# Side-chain changes in a minibinder for the Rho-binding antiterminator

The target is the Rho-binding antiterminator from Marinobacter.

Target sequence: MSASNPSPATMSWTLQQRLQEYARAMKLAEIIYQDPNGQVCVVHGVIRDVLSRAGRDFVVLGKGQVVSADHIIMIDGERLTKE

Starting binder sequence: MSERERRYRRAARRLVRLLRRAGFEVSLPPKPPEKLSEISMSIGPERKSKKTGKRMVVLSYIDPKTGKRKSREMPRKTALEIFEQYRKYRREAR

Predicted starting complex, target first:
């Protein structure tokens, strides 16, 4: 039986592959995201890891920040297709 | 001088001008620094200012010269202009 519920926070398989390539290459990226306090942040740093937990995807940044994928607005000038 | 260095200088000068217009004391290196730090800039949610009574945001960034965080209240449009120019500055400094 397949997974019954699509997760609204799950990023596309293509995007997951691209982020894992960033992490593998230790590539410096520009990441624009909204933090839990509502601030829009730009960070220039490496993506350390991409995690999936409880049907949600997260990006771990080089300083240990964990950002939910659904709060990421843009990576290296490319929107993550939220609108 | 290279085209890359020209683009950097133009971007840095514009960023300095925008930041100074917003009330920051700032200077940037005349050439791309050899080592760009991991730094961030943030714009907080729009809220009514206790000082002016107008809707404002707080823009924060880490001053690359001192390494210290600086913050100022300003109209959202001004903060977005600085935010976009900061992004351009970082791209040209790479």

Every structure and outcome described here is a computed prediction, not a laboratory measurement.

## E38W and M41F

The variant carrying E38W and M41F ranks worse than the starting design, which remains the baseline. The binder's loop residue E38 lies against target H44, G45 and K63, while M41, in its first strand, hydrogen-bonds backbone to backbone with target V42. With both replaced by aromatics, the binder cannot be placed reliably. The rings may crowd the strand pairing, or the acid near K63 may be missed, but these effects are not separated.

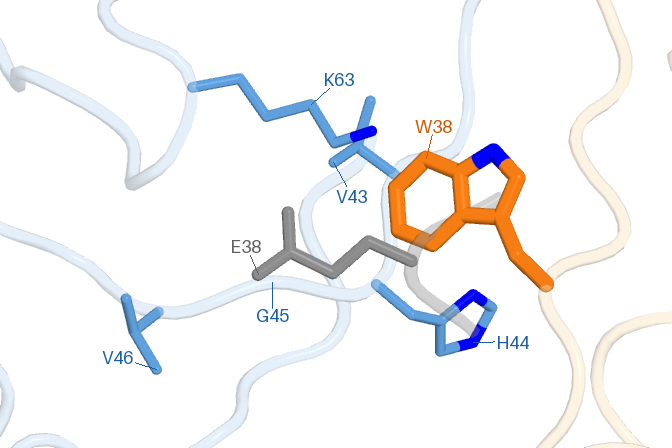
E38W laid onto the baseline pose near target H44, G45 and K63, with the old side chain gray, the new one orange and target residues blue. Here and below, any dashes link polar atoms that lie close in one sampled model; the discussion ignores those that don't recur across predictions.

## S37D

S37D is predicted to stabilize the complex and is carried forward. The loop serine has no consistent contact with the target, and the aspartate only grazes target H44. Further along, binder S42 now rests against target Q39. Such small changes do not clearly explain the gain, though the aspartate may influence the shape of the loop leading into the strand.

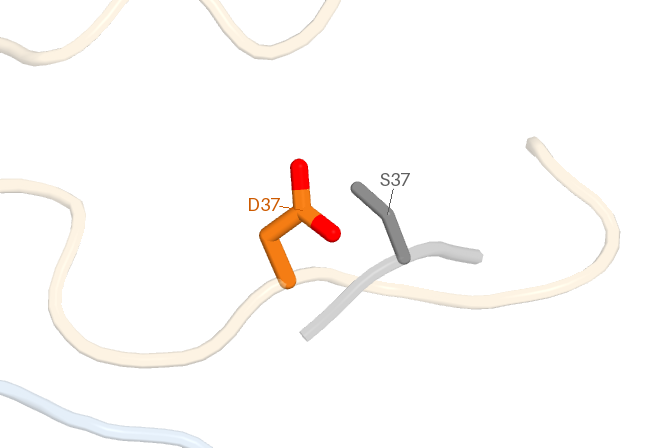
S37D, with no target residue near enough to draw.

## M41F and R87K

Together, M41F and R87K are predicted to be very harmful, and neither is kept. In the baseline, M41 pairs with the backbone of target V42, and R87, in the binder's second helix, lies across target I32 and E30 and forms a salt bridge with the latter. The variant has no dependable pose. Lysine keeps the charge but lacks arginine's reach and flat guanidinium group, which could matter here. However, M41F also appears in the earlier unfavorable pair and may share the blame.

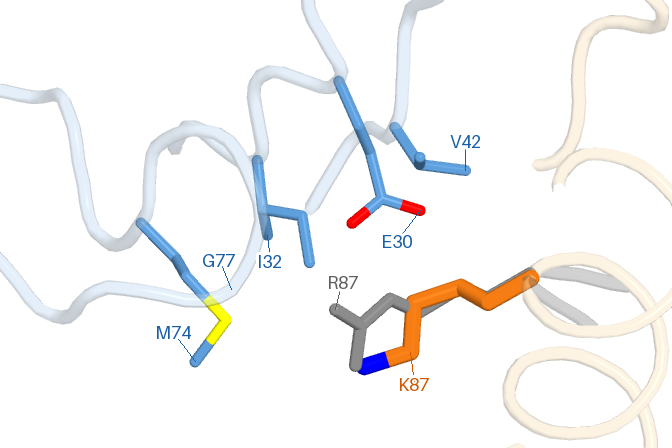
R87K overlaid on the baseline pose, with target E30, I32 and V42.

## E25D and K31I

With E25D and K31I, the binder is predicted to bind more weakly, so the baseline stands. Neither loop position touches the target consistently beforehand, and the variant's placement is uncertain. One mutation shortens an acid and the other trades a charge for a hydrophobic group, but the contacts do not explain the loss.

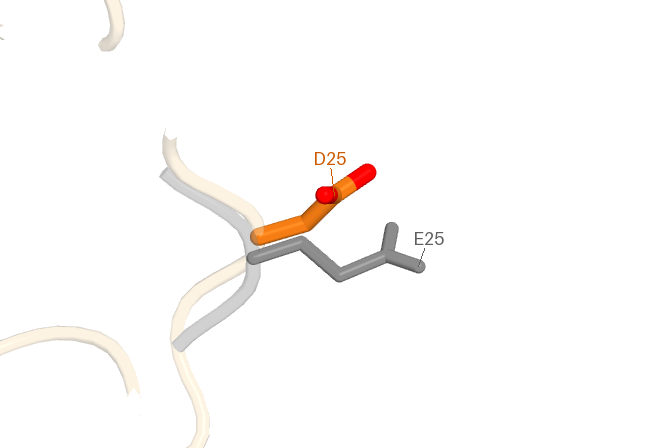
E25D laid onto the baseline pose, with no target residue in drawing range.

## G44Y

G44Y ranks worse and is set aside. This glycine sits just past the binder's first strand, brushing target G38 and Q39. With tyrosine there, the prediction settles on no clear arrangement, perhaps because a large, rigid ring is awkward to fit beside those residues.

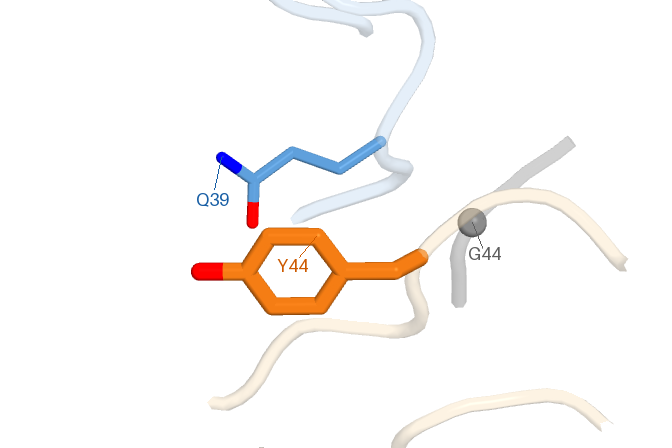
G44Y beside target Q39.

## I43T and R90S

Combining I43T with R90S is predicted to destabilize the complex greatly, and both are dropped. Binder I43 continues the strand pairing through a backbone hydrogen bond to target V40, while R90 reaches from the second helix to lie against and hydrogen-bond with target H44. No trustworthy pose emerges for the variant. Threonine can still make the backbone bond but offers less hydrophobic surface, and serine is probably too short to replace arginine. Either could contribute.

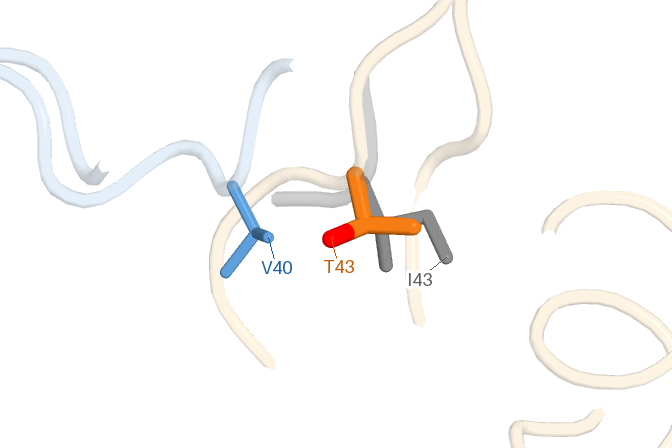
I43T superimposed on the baseline pose, next to target V40.

## P45N

The mutation P45N is predicted to be harmful and is not kept. The loop proline makes only glancing contact with target N37 and G38, and the asparagine variant cannot be positioned with confidence. Because proline restricts the backbone, its value may lie in steadying the loop that leaves the strand.

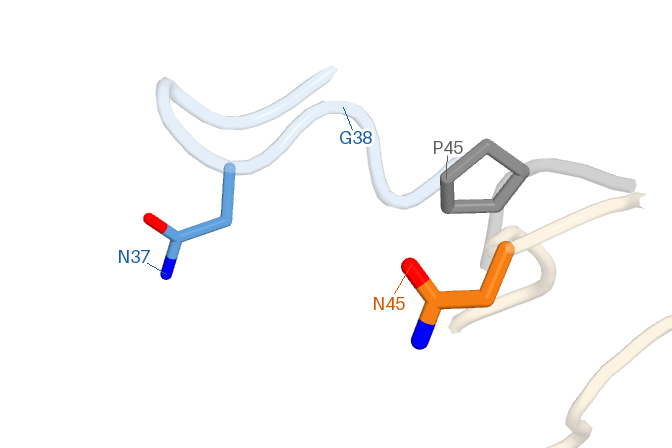
P45N laid onto the baseline pose, near target N37 and G38.

## L36D and I39P

The pair L36D and I39P ranks far better, and both join S37D in the baseline. Where L36 has no lasting contact, D36 settles against target V43 and H44, bonding to the H44 backbone through both its own backbone and its side chain. In the same loop, I39 only skims target V42 and V43, whereas P39 rests on target C41. Binder S40 gains a backbone hydrogen bond with target V42, while binder E38 loses contact with target G45.

Plausibly, proline shapes the loop and aspartate anchors it, extending the pairing along the target strand. Since they arrive together, neither can claim the gain alone.

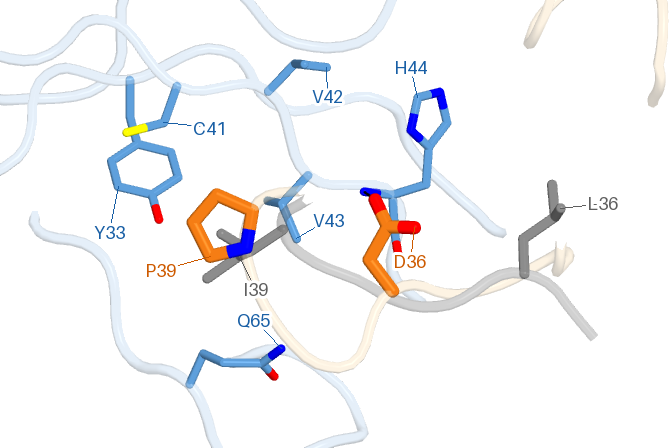
L36D and I39P, with target C41, V42, V43 and H44.

## R90S

On its own, R90S is predicted to weaken binding, so the arginine stays. R90 leans on target H44, which serine hardly reaches. Binder D36 also loses its close fit against target V43 and H44 and its side-chain bond to the H44 backbone, although binder D37 gains contact with target G62. The long arginine may therefore support the whole arrangement around H44.

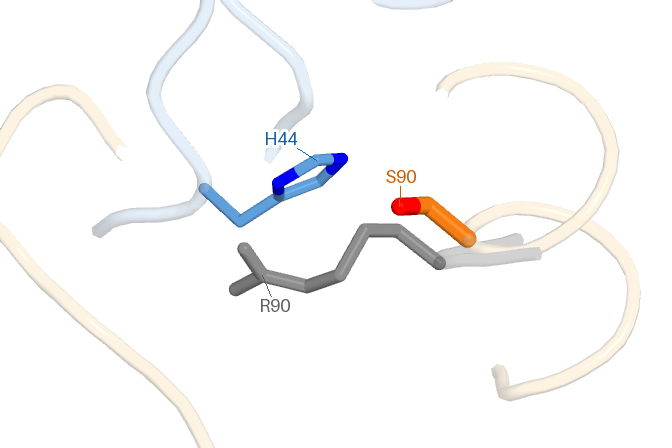
R90S beside target H44.

## Y86L

Y86L ranks far worse and is discarded. In the baseline, Y86 extends from the second helix onto target V42, and with leucine no reliable complex is predicted. Leucine is also hydrophobic, so the result suggests that this position needs the reach or broad face of the tyrosine ring.

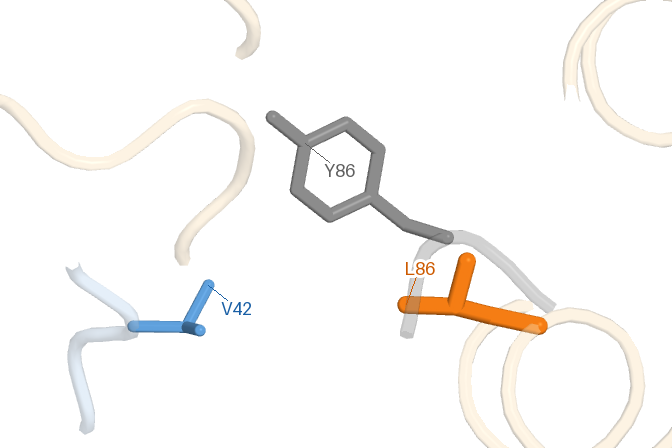
Y86L overlaid on the baseline pose, with target V42.

## F83I

The F83I variant is predicted to bind much more weakly, leaving the baseline unchanged. F83, about a helical turn from Y86, covers target I32 and V42. Isoleucine leaves the binder's position unresolved. A shorter, beta-branched side chain probably cannot span this hydrophobic patch, and it is also less comfortable in a helix.

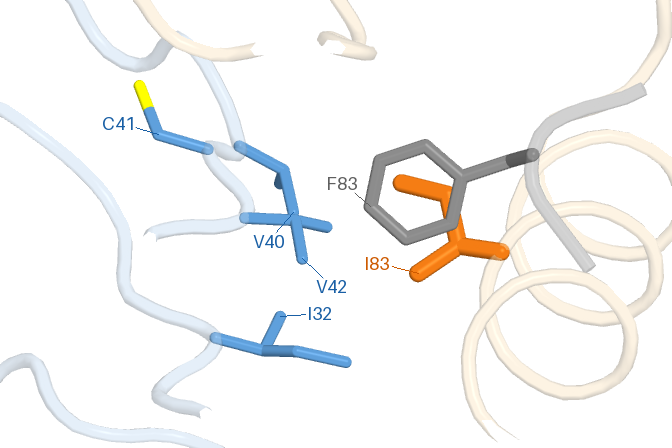
F83I among target I32, V40, C41 and V42.

## S42F and F83E

S42F with F83E is predicted to destabilize the complex severely, and neither goes forward. In the baseline, binder strand residue S42 hydrogen-bonds to target Q39 and nestles against Q39 and C41, while F83 sits on target I32 and V42. The variant yields no convincing pose. A bulky ring replaces a small hydrogen-bonding group, and a charge is introduced opposite a hydrophobic patch. Both look costly, but their shares are unknown.

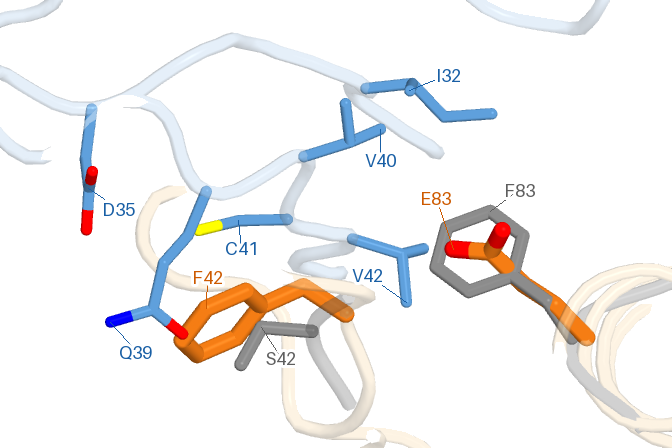
S42F and F83E laid onto the baseline pose, with target I32, Q39, C41 and V42.

## E34M and R90Q

E34M and R90Q together rank worse and are not retained. In the loop, M34 makes fuller contact with target L28 than E34, which only brushes L28 and H44. Q90 still lies against target H44, and binder R94 now joins it there. The contacts offer no clear reason for the decline, a reminder that added contact need not improve a design.

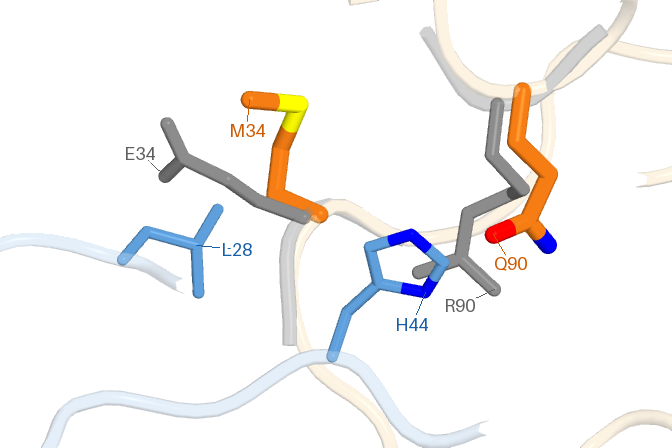
E34M and R90Q, with target L28 and H44.

## P39F and M41F

Introducing P39F and M41F is predicted to be very harmful, so the baseline holds. F39 gives up proline's contact with target C41 and finds no steady substitute. F41 keeps the backbone bond to target V42, but binder S40 loses its own. Binder D36 loses contact with target V43 and its side-chain bond to the H44 backbone, while binder Y86 gains contact with H44.

Much of what arrives with L36D and I39P is thus undone, consistent with proline organizing the loop. M41F again appears in an unfavorable pair, with its own effect unresolved.

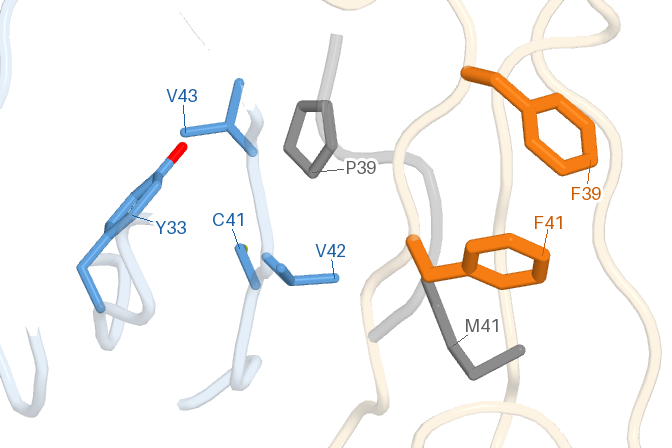
P39F and M41F near target Y33, C41, V42 and V43.

## P30K and P39L

The variant with P30K and P39L is predicted to bind more weakly and is set aside. Loop position 30 has no consistent target contact in either form. L39 merely grazes target V42, V43 and H44 instead of resting on C41. Binder D36 loses its hold on target V43 and its bonds to the H44 backbone, though binder E38 gains contact with target K63. Again D36 loosens when P39 is replaced, which supports a structural role for that proline, although P30K may also contribute.

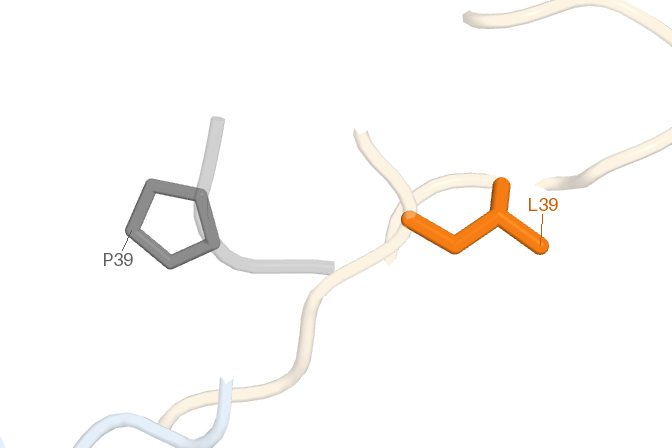
P39L, with the baseline binder laid onto the new pose and no target residue near enough to draw.

## D36N and F83W

D36N combined with F83W ranks worse, and neither is adopted. N36 retains the backbone pairing with target H44 but loses aspartate's side-chain hydrogen bond and its close fit against V43 and H44. W83 spreads beyond target I32 and V42 to V40 and C41, and binder D37 gains contact with target G62. A neutral amide is generally a weaker hydrogen-bond acceptor than a carboxylate, which might explain the loss, but tryptophan could also be too large.

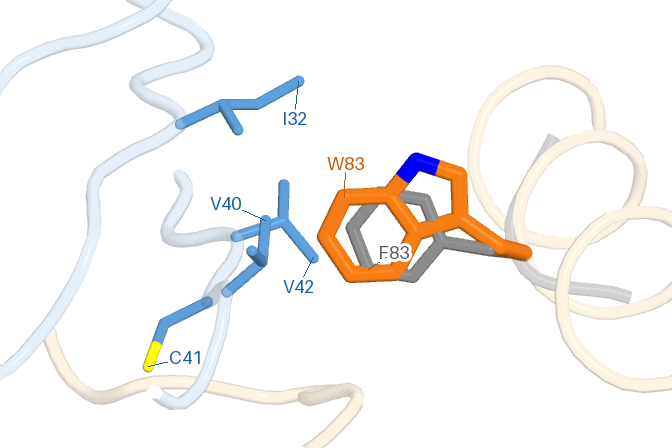
F83W with target I32, V40, C41 and V42.

## G44L

G44L is predicted to be harmless, ranking about level with the baseline, which keeps its glycine. Leucine turns a faint touch on target Q39 into firmer contact, and binder P45 settles against target G38, with no evident benefit. Glycine therefore seems dispensable here. The earlier G44Y result may reflect tyrosine's particular bulk, although that comparison involves a different baseline.

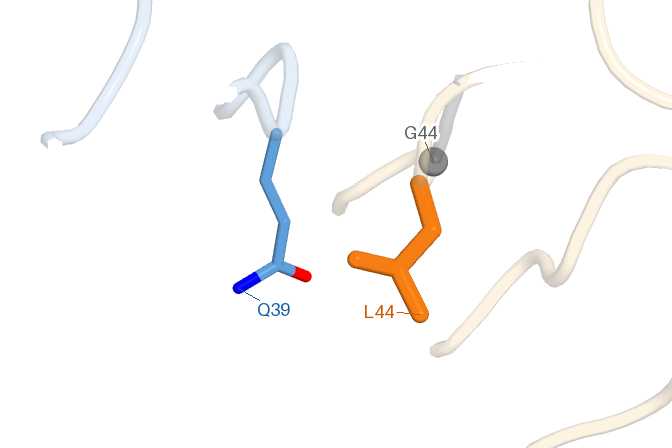
G44L next to target Q39.

## K35E and K70L

With K35E and K70L, the binder is predicted to bind more tightly, and both mutations are kept. Loop residue K35 lies against target L28, whereas E35 contacts target G45, V46 and K63 and hydrogen-bonds to the V46 backbone. Binder D36 gains a further hydrogen bond to target H44, and the backbone of binder D37 bonds to target Q65.

An acid plausibly suits the neighborhood of K63 better than another lysine does. Position 70, in the binder's fourth strand, has no steady target contact before or after, but an effect of K70L through the binder's fold cannot be excluded.

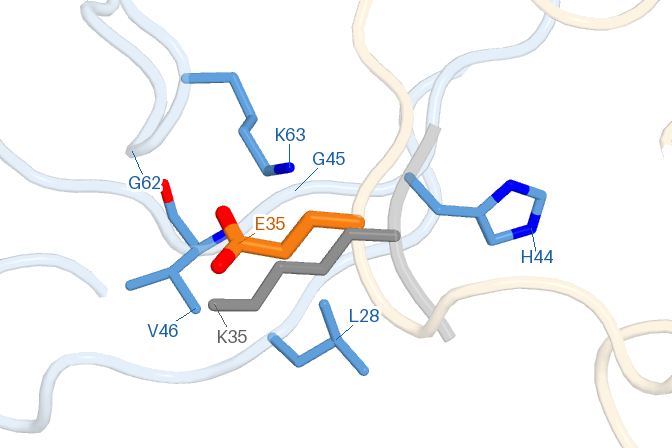
K35E with target L28, G45, V46 and K63.

## The resulting design

The best design overall carries K35E, L36D, S37D, I39P and K70L. It ranks far better than the start, and its interface is predicted with confidence.

Final sequence: MSERERRYRRAARRLVRLLRRAGFEVSLPPKPPEEDDEPSMSIGPERKSKKTGKRMVVLSYIDPKTGKRLSREMPRKTALEIFEQYRKYRREAR

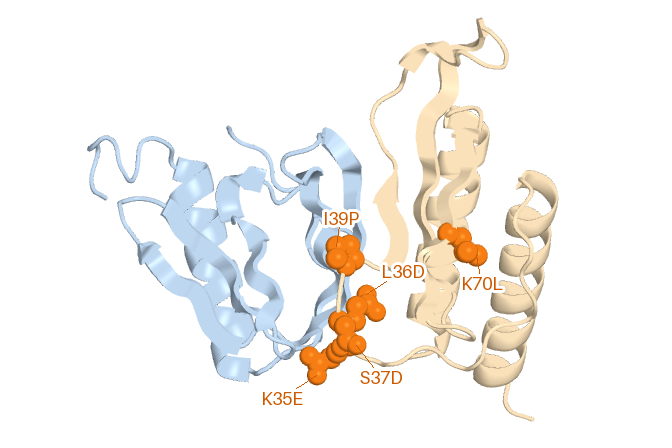
The whole final complex, with the target pale blue, the binder pale orange and side chains that differ from the start as orange spheres.

## What this target wants from a binder

The predictions favor a binder strand that pairs with the target's backbone, with S40 and M41 meeting target V42 and I43 meeting target V40. Between them, the small, polar S42 hydrogen-bonds to target Q39.

Ahead of that strand, they favor an acidic loop with proline at position 39, resting on target C41. Binder E35 and D36 accept hydrogen bonds from the backbone of target V46 and H44, respectively, and D37 forms a salt bridge with target K63 in the final model.

From the second helix, they favor the aromatic F83 and Y86 over target V42, along with long, basic side chains: R87 for the salt bridge to target E30, and R90 against target H44.

Single mutations argue against isoleucine at binder position 83 and leucine at 86 most strongly, and also against serine at 90, tyrosine at 44 and asparagine at 45. Paired mutations give less certain warnings against replacing D36, P39, I43 or R87, putting a charge at 83, or adding aromatic rings at 38, 41 or 42. Overall, the models prefer hydrogen bonds along the target's exposed strand, with aromatic cover supplied from the helix.